An antibody Fv against an archaeal KEOPS complex subunit

The starting design was an antibody Fv that sat across a helix and the neighboring strands of an archaeal KEOPS complex subunit.

Target: MPEYSAEIRIFFSSEEEAEIALKAVSLELGQEFERNSKSSAGVEGSSVLLKVVAENATALKASVNSYLKLIGLTYDILGGNSYG

Starting design: VH: QVQLVESGGGVVQPGRSLRLSCAASGFTFSHYGMHWVRQTPDRGLEWVAIISFDGSNKFYADSVKGRFTISRDNYKNTLYLQMNSLRAEDTAVYFCARDLTRVVNSYDMGYWGQGTLVTVSS VL: DIQMTQSPSTLSASVGDRVTITCRASQSISDWFAWYQQKPGKAPKLLIYKASSLRTGVPSRFSGSGSGTEFTLTISGLQPDDFVTYYCLQQWGPPTFGQGTKVEIK

The two are predicted to dock like this:
Amino acid sequence: MPEYSAEIRIFFSSEEEAEIALKAVSLELGQEFERNSKSSAGVEGSSVLLKVVAENATALKASVNSYLKLIGLTYDILGGNSYG
Amino acid sequence: QVQLVESGGGVVQPGRSLRLSCAASGFTFSHYGMHWVRQTPDRGLEWVAIISFDGSNKFYADSVKGRFTISRDNYKNTLYLQMNSLRAEDTAVYFCARDLTRVVNSYDMGYWGQGTLVTVSS
Amino acid sequence: DIQMTQSPSTLSASVGDRVTITCRASQSISDWFAWYQQKPGKAPKLLIYKASSLRTGVPSRFSGSGSGTEFTLTISGLQPDDFVTYYCLQQWGPPTFGQGTKVEIK
């Protein structure tokens, strides 16, 4: 039973920001059906810990890439662009 | 301590509706995913539905899809199960359960209520 | 749905015995698997999650093993309170329980 896995920790400036990111990735975690992978996520302090298990490397890459896009969008929204 | 108390069970005729409630206390309700699980002597335990901590995601067992709706009110610390088009095979003790941790999508059901009996009979 | 076949359905044993309960999944589920205990008239209680992680507060005589399709619960040194029913649960797909194993006094 070969399986491929990733654990990804993403750091945010605060626990509040990490919780916003958890909500964002949770929308993708809730997508049902036909999986070559399974994922979970939690908040630990001001970071999000994402775990992914997949049946093959292609599925792992696809899942990880999808979550990283959501994290990137979350960083953009939380924005180092505020000058106030 | 975590406390979950189901209510709303009773005897109903096939085709009717019933709404179950689960009152939560002793923890921050809005941080945890919640489940409904049912049990009969002949079929054992059957997972029914899950709702995410903020209510944004809901999933159902195939046996109840289209008939049951899980919902939550994070201001009232209450979980609900709306059961429509009830059938005899829906007769069971219904438990609400909380995720063990704040980890989303784990399905580890760490805390359970006492159950409420639903009987569907003509 | 992923079927969980639990064996045996009933197990007779004595206080102090070592017993094993097995669950087999109809497809690979990695370690997305848990064991529950249920006393008569009570809700199920989570014993072991992630196939082998013992929940805090559960006695160390309980242990779980397995990954993929075959999983075991071992109770080393049965105590009087252990003569109850045990259920396995797969968590890879829509969760499904095994049919249960009743542990009875011989």

Binder residues are marked HC (heavy chain) or LC (light chain), unmarked residues are the target's, and numbering is sequential along each chain. The second HC binding loop lay against the helix, the third reached the strand at Ala41, and the LC gathered around Lys38. Every structure and outcome here was computed, and none was confirmed by experiment.

Variant 1. HC p.Val104Ile altered a contact with Leu22 and Leu29, and LC p.Trp32Phe one with Lys38 and Ser39. Placed in the starting design, they left predicted binding where it was. HC Ile104 kept both leucines and the backbone hydrogen bond to Ala41, while LC Phe32 traded Ser39 for Val53, apparently an even exchange.

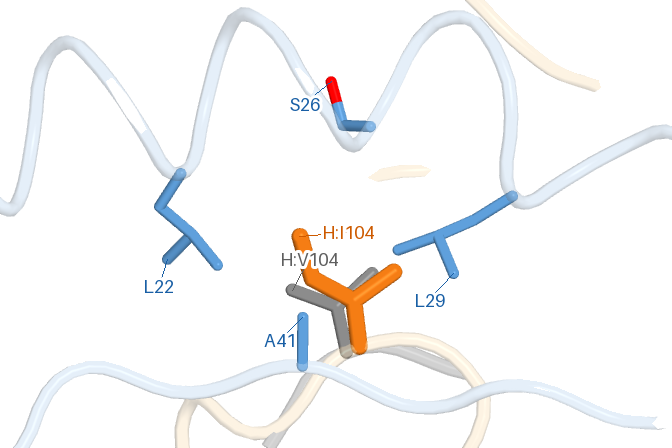
HC p.Val104Ile beside Leu22, Leu29 and Ala41, with the old side chain gray, the new orange and target residues blue. The close-ups each come from a single predicted structure, whose polar contacts are dashed; only those that persist from model to model count as bonds in the text.

Variant 2. HC p.Phe53Tyr, p.Phe59Gly and p.Val103Pro replaced, respectively, a ring against Leu22 and Lys23, a ring against Gly30, and a valine grazing Ser40 through Gly42. This variant was predicted to perform far worse than the current lead. No reliable pose emerged, so lost packing and a proline-distorted loop were only possibilities.

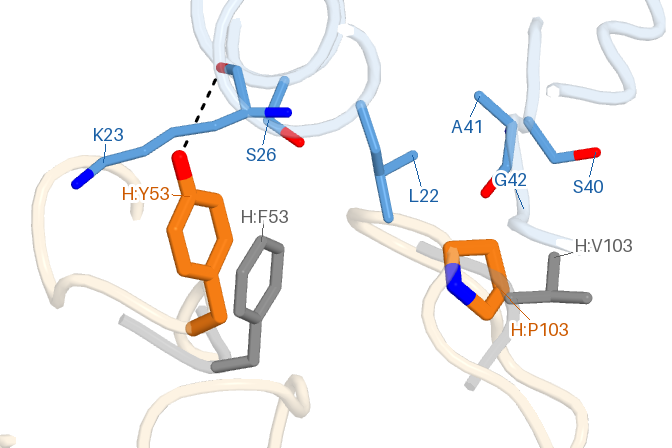
HC p.Phe53Tyr and p.Val103Pro with Leu22, Lys23 and Ala41.

Variant 3. HC p.Phe53Trp and p.Phe59Tyr changed the same rings, and HC p.Asp54Tyr replaced an acid near Lys23. They left the modelled hold looser. HC Tyr59 hydrogen-bonded to the Gly30 and Gln31 backbone, and HC Tyr54 met Lys23, which HC Trp53 lost. Perhaps that lysine preferred an acidic neighbor.

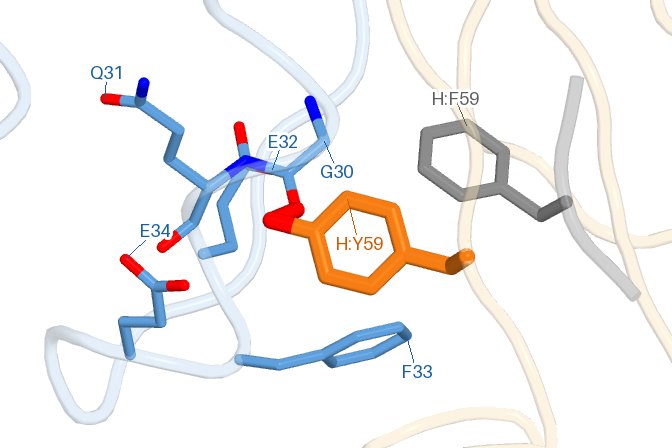
HC p.Phe59Tyr with Gly30, Gln31 and Phe33.

Variant 4. HC p.Val103Met and p.Val104Leu enlarged both valines near Ala41, while LC p.Trp92Glu removed a ring lying on Ser37 and Lys38. Together they shifted predicted binding very unfavorably. The binder could not be placed with confidence; possibly a charge was a poor substitute for that broad aromatic surface.

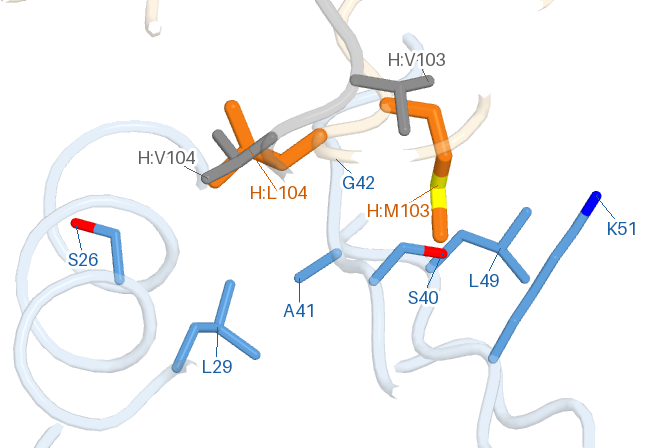
HC p.Val104Leu and p.Val103Met with Leu29, Ala41 and Gly42.

Variant 5. HC p.Ser56Arg, HC p.Arg102Tyr and LC p.Ser28Thr changed residues that respectively brushed Leu27, formed a salt bridge with Glu19 and touched Met1. Against the target, the variant performed far worse in prediction. Its pose was uncertain, although losing the positive charge opposite Glu19 was a plausible cause.

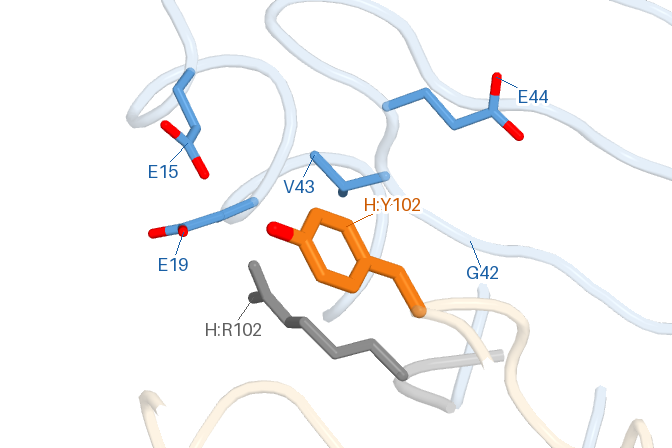
HC p.Arg102Tyr with Glu15, Glu19 and Val43.

Variant 6. HC p.Ser52Trp, at a position without steady contact, joined HC p.Val104Ile by the two leucines and LC p.Trp32Phe by Lys38. The predicted hold tightened, and this became the current lead. HC Trp52 lay across Ser26, Leu29 and Gly30. Because the other two changes had been neutral together, the gain probably came from tryptophan filling unused space at the helix end.

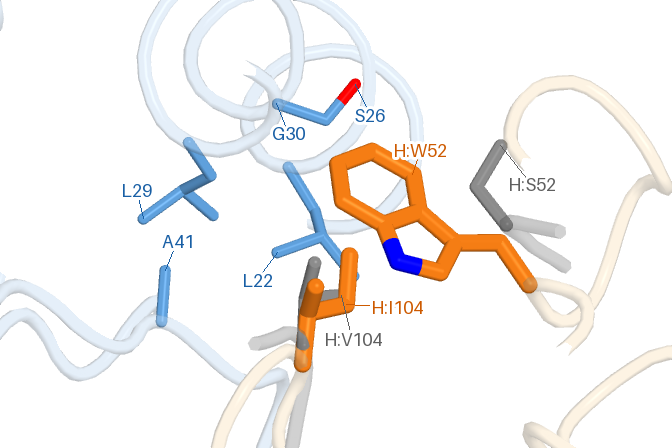
HC p.Val104Ile and p.Ser52Trp with Leu22, Ser26, Leu29 and Gly30.

Variant 7. HC p.His31Lys replaced a residue skimming Glu15 and Glu19, and HC p.Asn57Lys one skimming Gly30. In the current lead, they left predicted binding unchanged and were not kept. HC Lys31 formed salt bridges with both glutamates and HC Lys57 bonded to the Leu29 backbone, so the contacts did not explain the lack of gain.

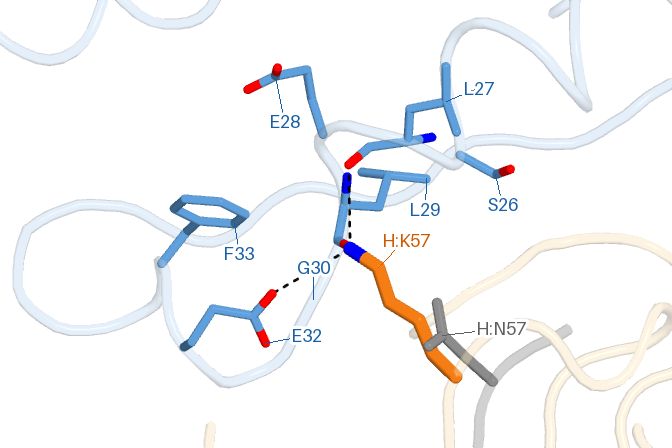
HC p.Asn57Lys with Ser26, Leu29 and Gly30.

Variant 8. HC p.Trp52Leu, HC p.Ile104Leu and LC p.Phe32Leu changed the residues covering the helix end, the two leucines, and Lys38 with Val53. The variant was computed to perform worse than the current lead. HC Leu104 kept its contacts, but HC Leu52 scarcely reached the target and LC Leu32 lost Val53, suggesting that leucine was too small to replace the rings.

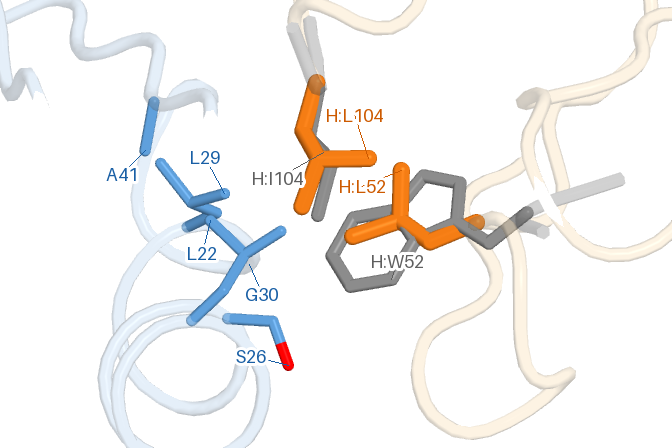
HC p.Ile104Leu and p.Trp52Leu with Leu22, Ser26 and Leu29.

Variant 9. HC p.Asn57Lys, at the faint Gly30 contact, came with HC p.Ser106Ala, where serine had no steady partner. They left the expected hold tighter, and both were carried forward. HC Lys57 hydrogen-bonded to the backbone of Ser26, Leu27 and Leu29, while HC Ala106 grazed Ser40. Lysine plausibly suited the exposed carbonyls at the helix end, but it had brought no gain in variant 7, so the accompanying change seemed to matter.

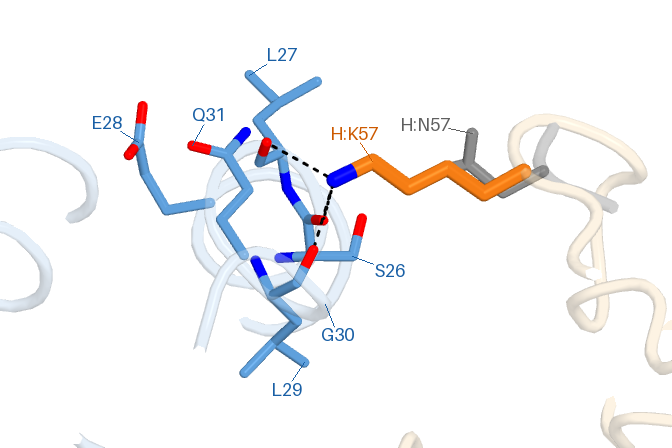
HC p.Asn57Lys with Ser26, Leu27 and Leu29.

Variant 10. HC p.His31Arg changed the histidine near Glu15 and Glu19, and HC p.Lys57Leu the lysine bonded to the helix end. They shifted predicted binding sharply for the worse. HC Arg31 paired with Glu19, but HC Leu57 merely rested on Leu27. The lost hydrogen bonds probably outweighed the new salt bridge.

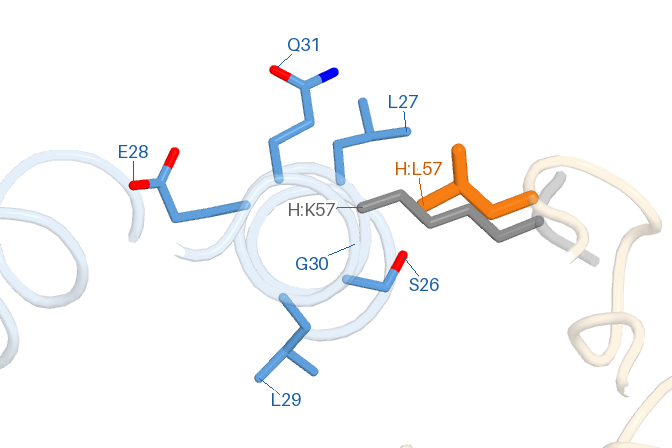
HC p.Lys57Leu with Ser26, Leu27 and Leu29.

Variant 11. HC p.Lys57Ile replaced that same lysine, and LC p.Trp92Tyr the ring spanning Ser37, Lys38 and Val53. The modelled variant performed far worse than the current lead. HC Ile57 offered only packing against Gly30, and LC Tyr92 retained only Lys38. Both missing hydrogen bonds and a smaller ring may have contributed.

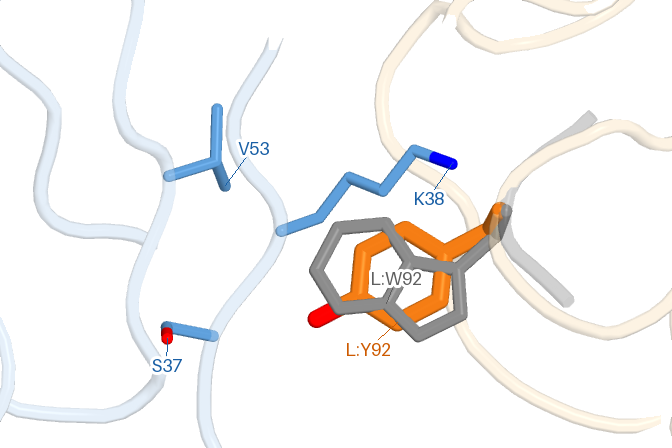
LC p.Trp92Tyr with Ser37, Lys38 and Val53.

Variant 12. HC p.Asp54Ile and LC p.Asp31Tyr replaced acids paired with Lys23 and Lys51, and HC p.Phe59Arg the ring on Gly30. The computed hold was looser. HC Ile54 touched Leu22 and Lys23, LC Tyr31 touched Val53, and HC Arg59 bonded to the Gly30 backbone. These contacts apparently did not repay the lost salt bridges.

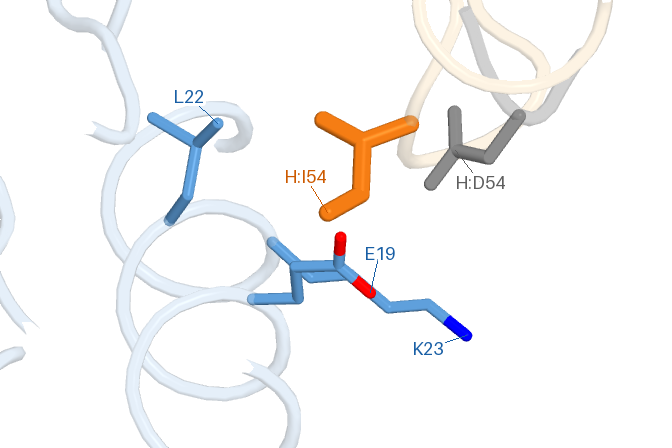
HC p.Asp54Ile with Leu22 and Lys23, the old binder overlaid on the new pose.

Variant 13. HC p.Phe53Trp and p.Ala106Pro changed faint contacts with Lys23 and Ser40, and LC p.Ser30Phe a hydrogen bond to Glu3. Together they moved predicted binding strongly in the unfavorable direction. HC Trp53 met Ser26, LC Phe30 lay against Glu3, Val53 and Glu55, and HC Pro106 had no steady contact. Neighboring HC Asn105 lost its backbone bond to Lys38, perhaps because proline reshaped the loop.

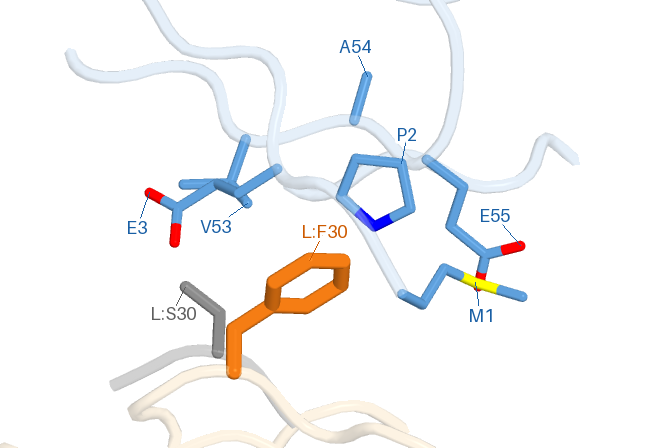
LC p.Ser30Phe with Glu3, Val53 and Glu55.

Variant 14. HC p.Thr101Arg and p.Asp108Glu changed two residues with no consistent target contact. The variant was predicted to outperform the current lead, and replaced it. HC Arg101 only brushed Glu44 and HC Glu108 stayed clear of the target, but HC Arg102 gained a backbone hydrogen bond with Val43. The pair may have acted indirectly, settling the loop against the strand.

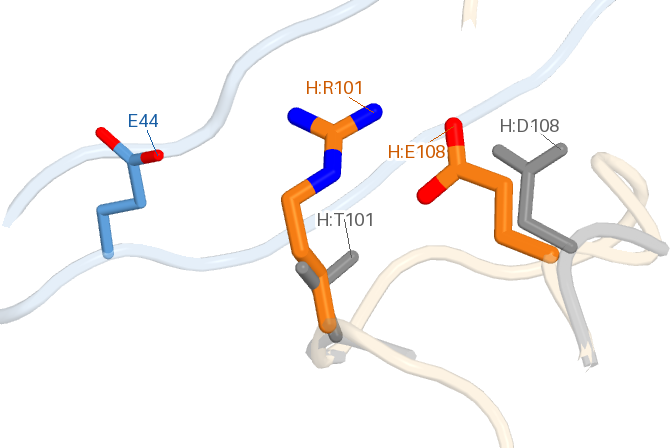
HC p.Thr101Arg and p.Asp108Glu with Glu44.

Variant 15. HC p.Phe59Glu replaced the ring on Gly30 and Phe33, and HC p.Asn105Asp a residue hydrogen-bonded to Lys38 and Ser39. They left the predicted hold far looser. HC Glu59 found no steady partner, HC Asp105 lost Ser39 and sat near Glu32, and HC Lys57 lost its bonds to Ser26 and Leu27. Charge repulsion and lost packing were likely contributors.

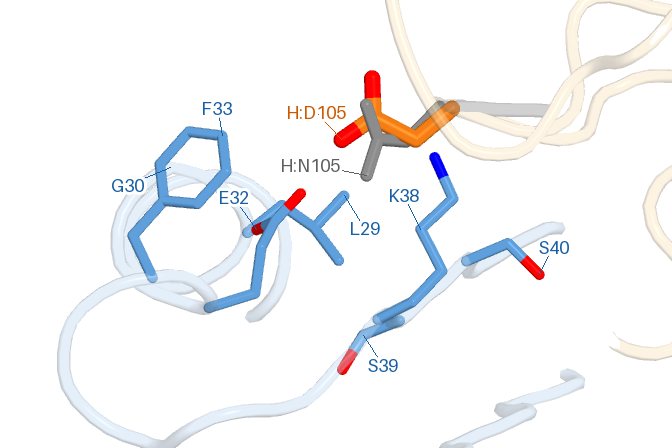
HC p.Asn105Asp with Glu32, Lys38 and Ser39.

The best design overall was variant 14, which had a confidently modelled interface and was predicted to be far better than the start. It carried HC p.Ser52Trp, p.Asn57Lys, p.Thr101Arg, p.Val104Ile, p.Ser106Ala and p.Asp108Glu, plus LC p.Trp32Phe.

Final design: VH: QVQLVESGGGVVQPGRSLRLSCAASGFTFSHYGMHWVRQTPDRGLEWVAIIWFDGSKKFYADSVKGRFTISRDNYKNTLYLQMNSLRAEDTAVYFCARDLRRVINAYEMGYWGQGTLVTVSS VL: DIQMTQSPSTLSASVGDRVTITCRASQSISDFFAWYQQKPGKAPKLLIYKASSLRTGVPSRFSGSGSGTEFTLTISGLQPDDFVTYYCLQQWGPPTFGQGTKVEIK

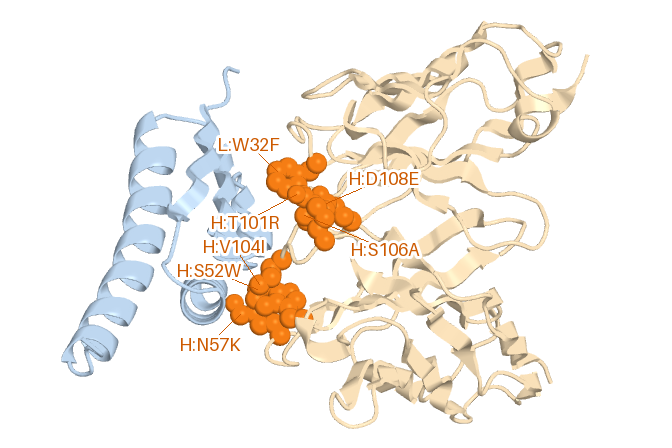
The whole final complex, target pale blue and binder pale orange, with side chains that differ from the start as orange spheres.

Around the helix end, the predictions favored a large ring at HC 52, the best-isolated gain, along with lysine at HC 57 to donate hydrogen bonds and phenylalanine at HC 59. Along the strand, they favored backbone pairing by HC Arg102, HC Ile104 and HC Asn105. Those positions supplied a positive charge for Glu15 and Glu19, a branched hydrophobic group for Leu22 and Leu29, and a neutral amide for Ser39. The favored design also kept aromatics at LC 32 and LC 92 around Lys38, and acids at HC 54 and LC 31 opposite Lys23 and Lys51.

The predictions disfavored aliphatic residues at HC 57, acids at HC 59 and HC 105, prolines in the third HC loop, larger rings at HC 53, and the loss of HC Arg102 or LC Trp92. Each of these came with other changes, so its individual cost remained an inference.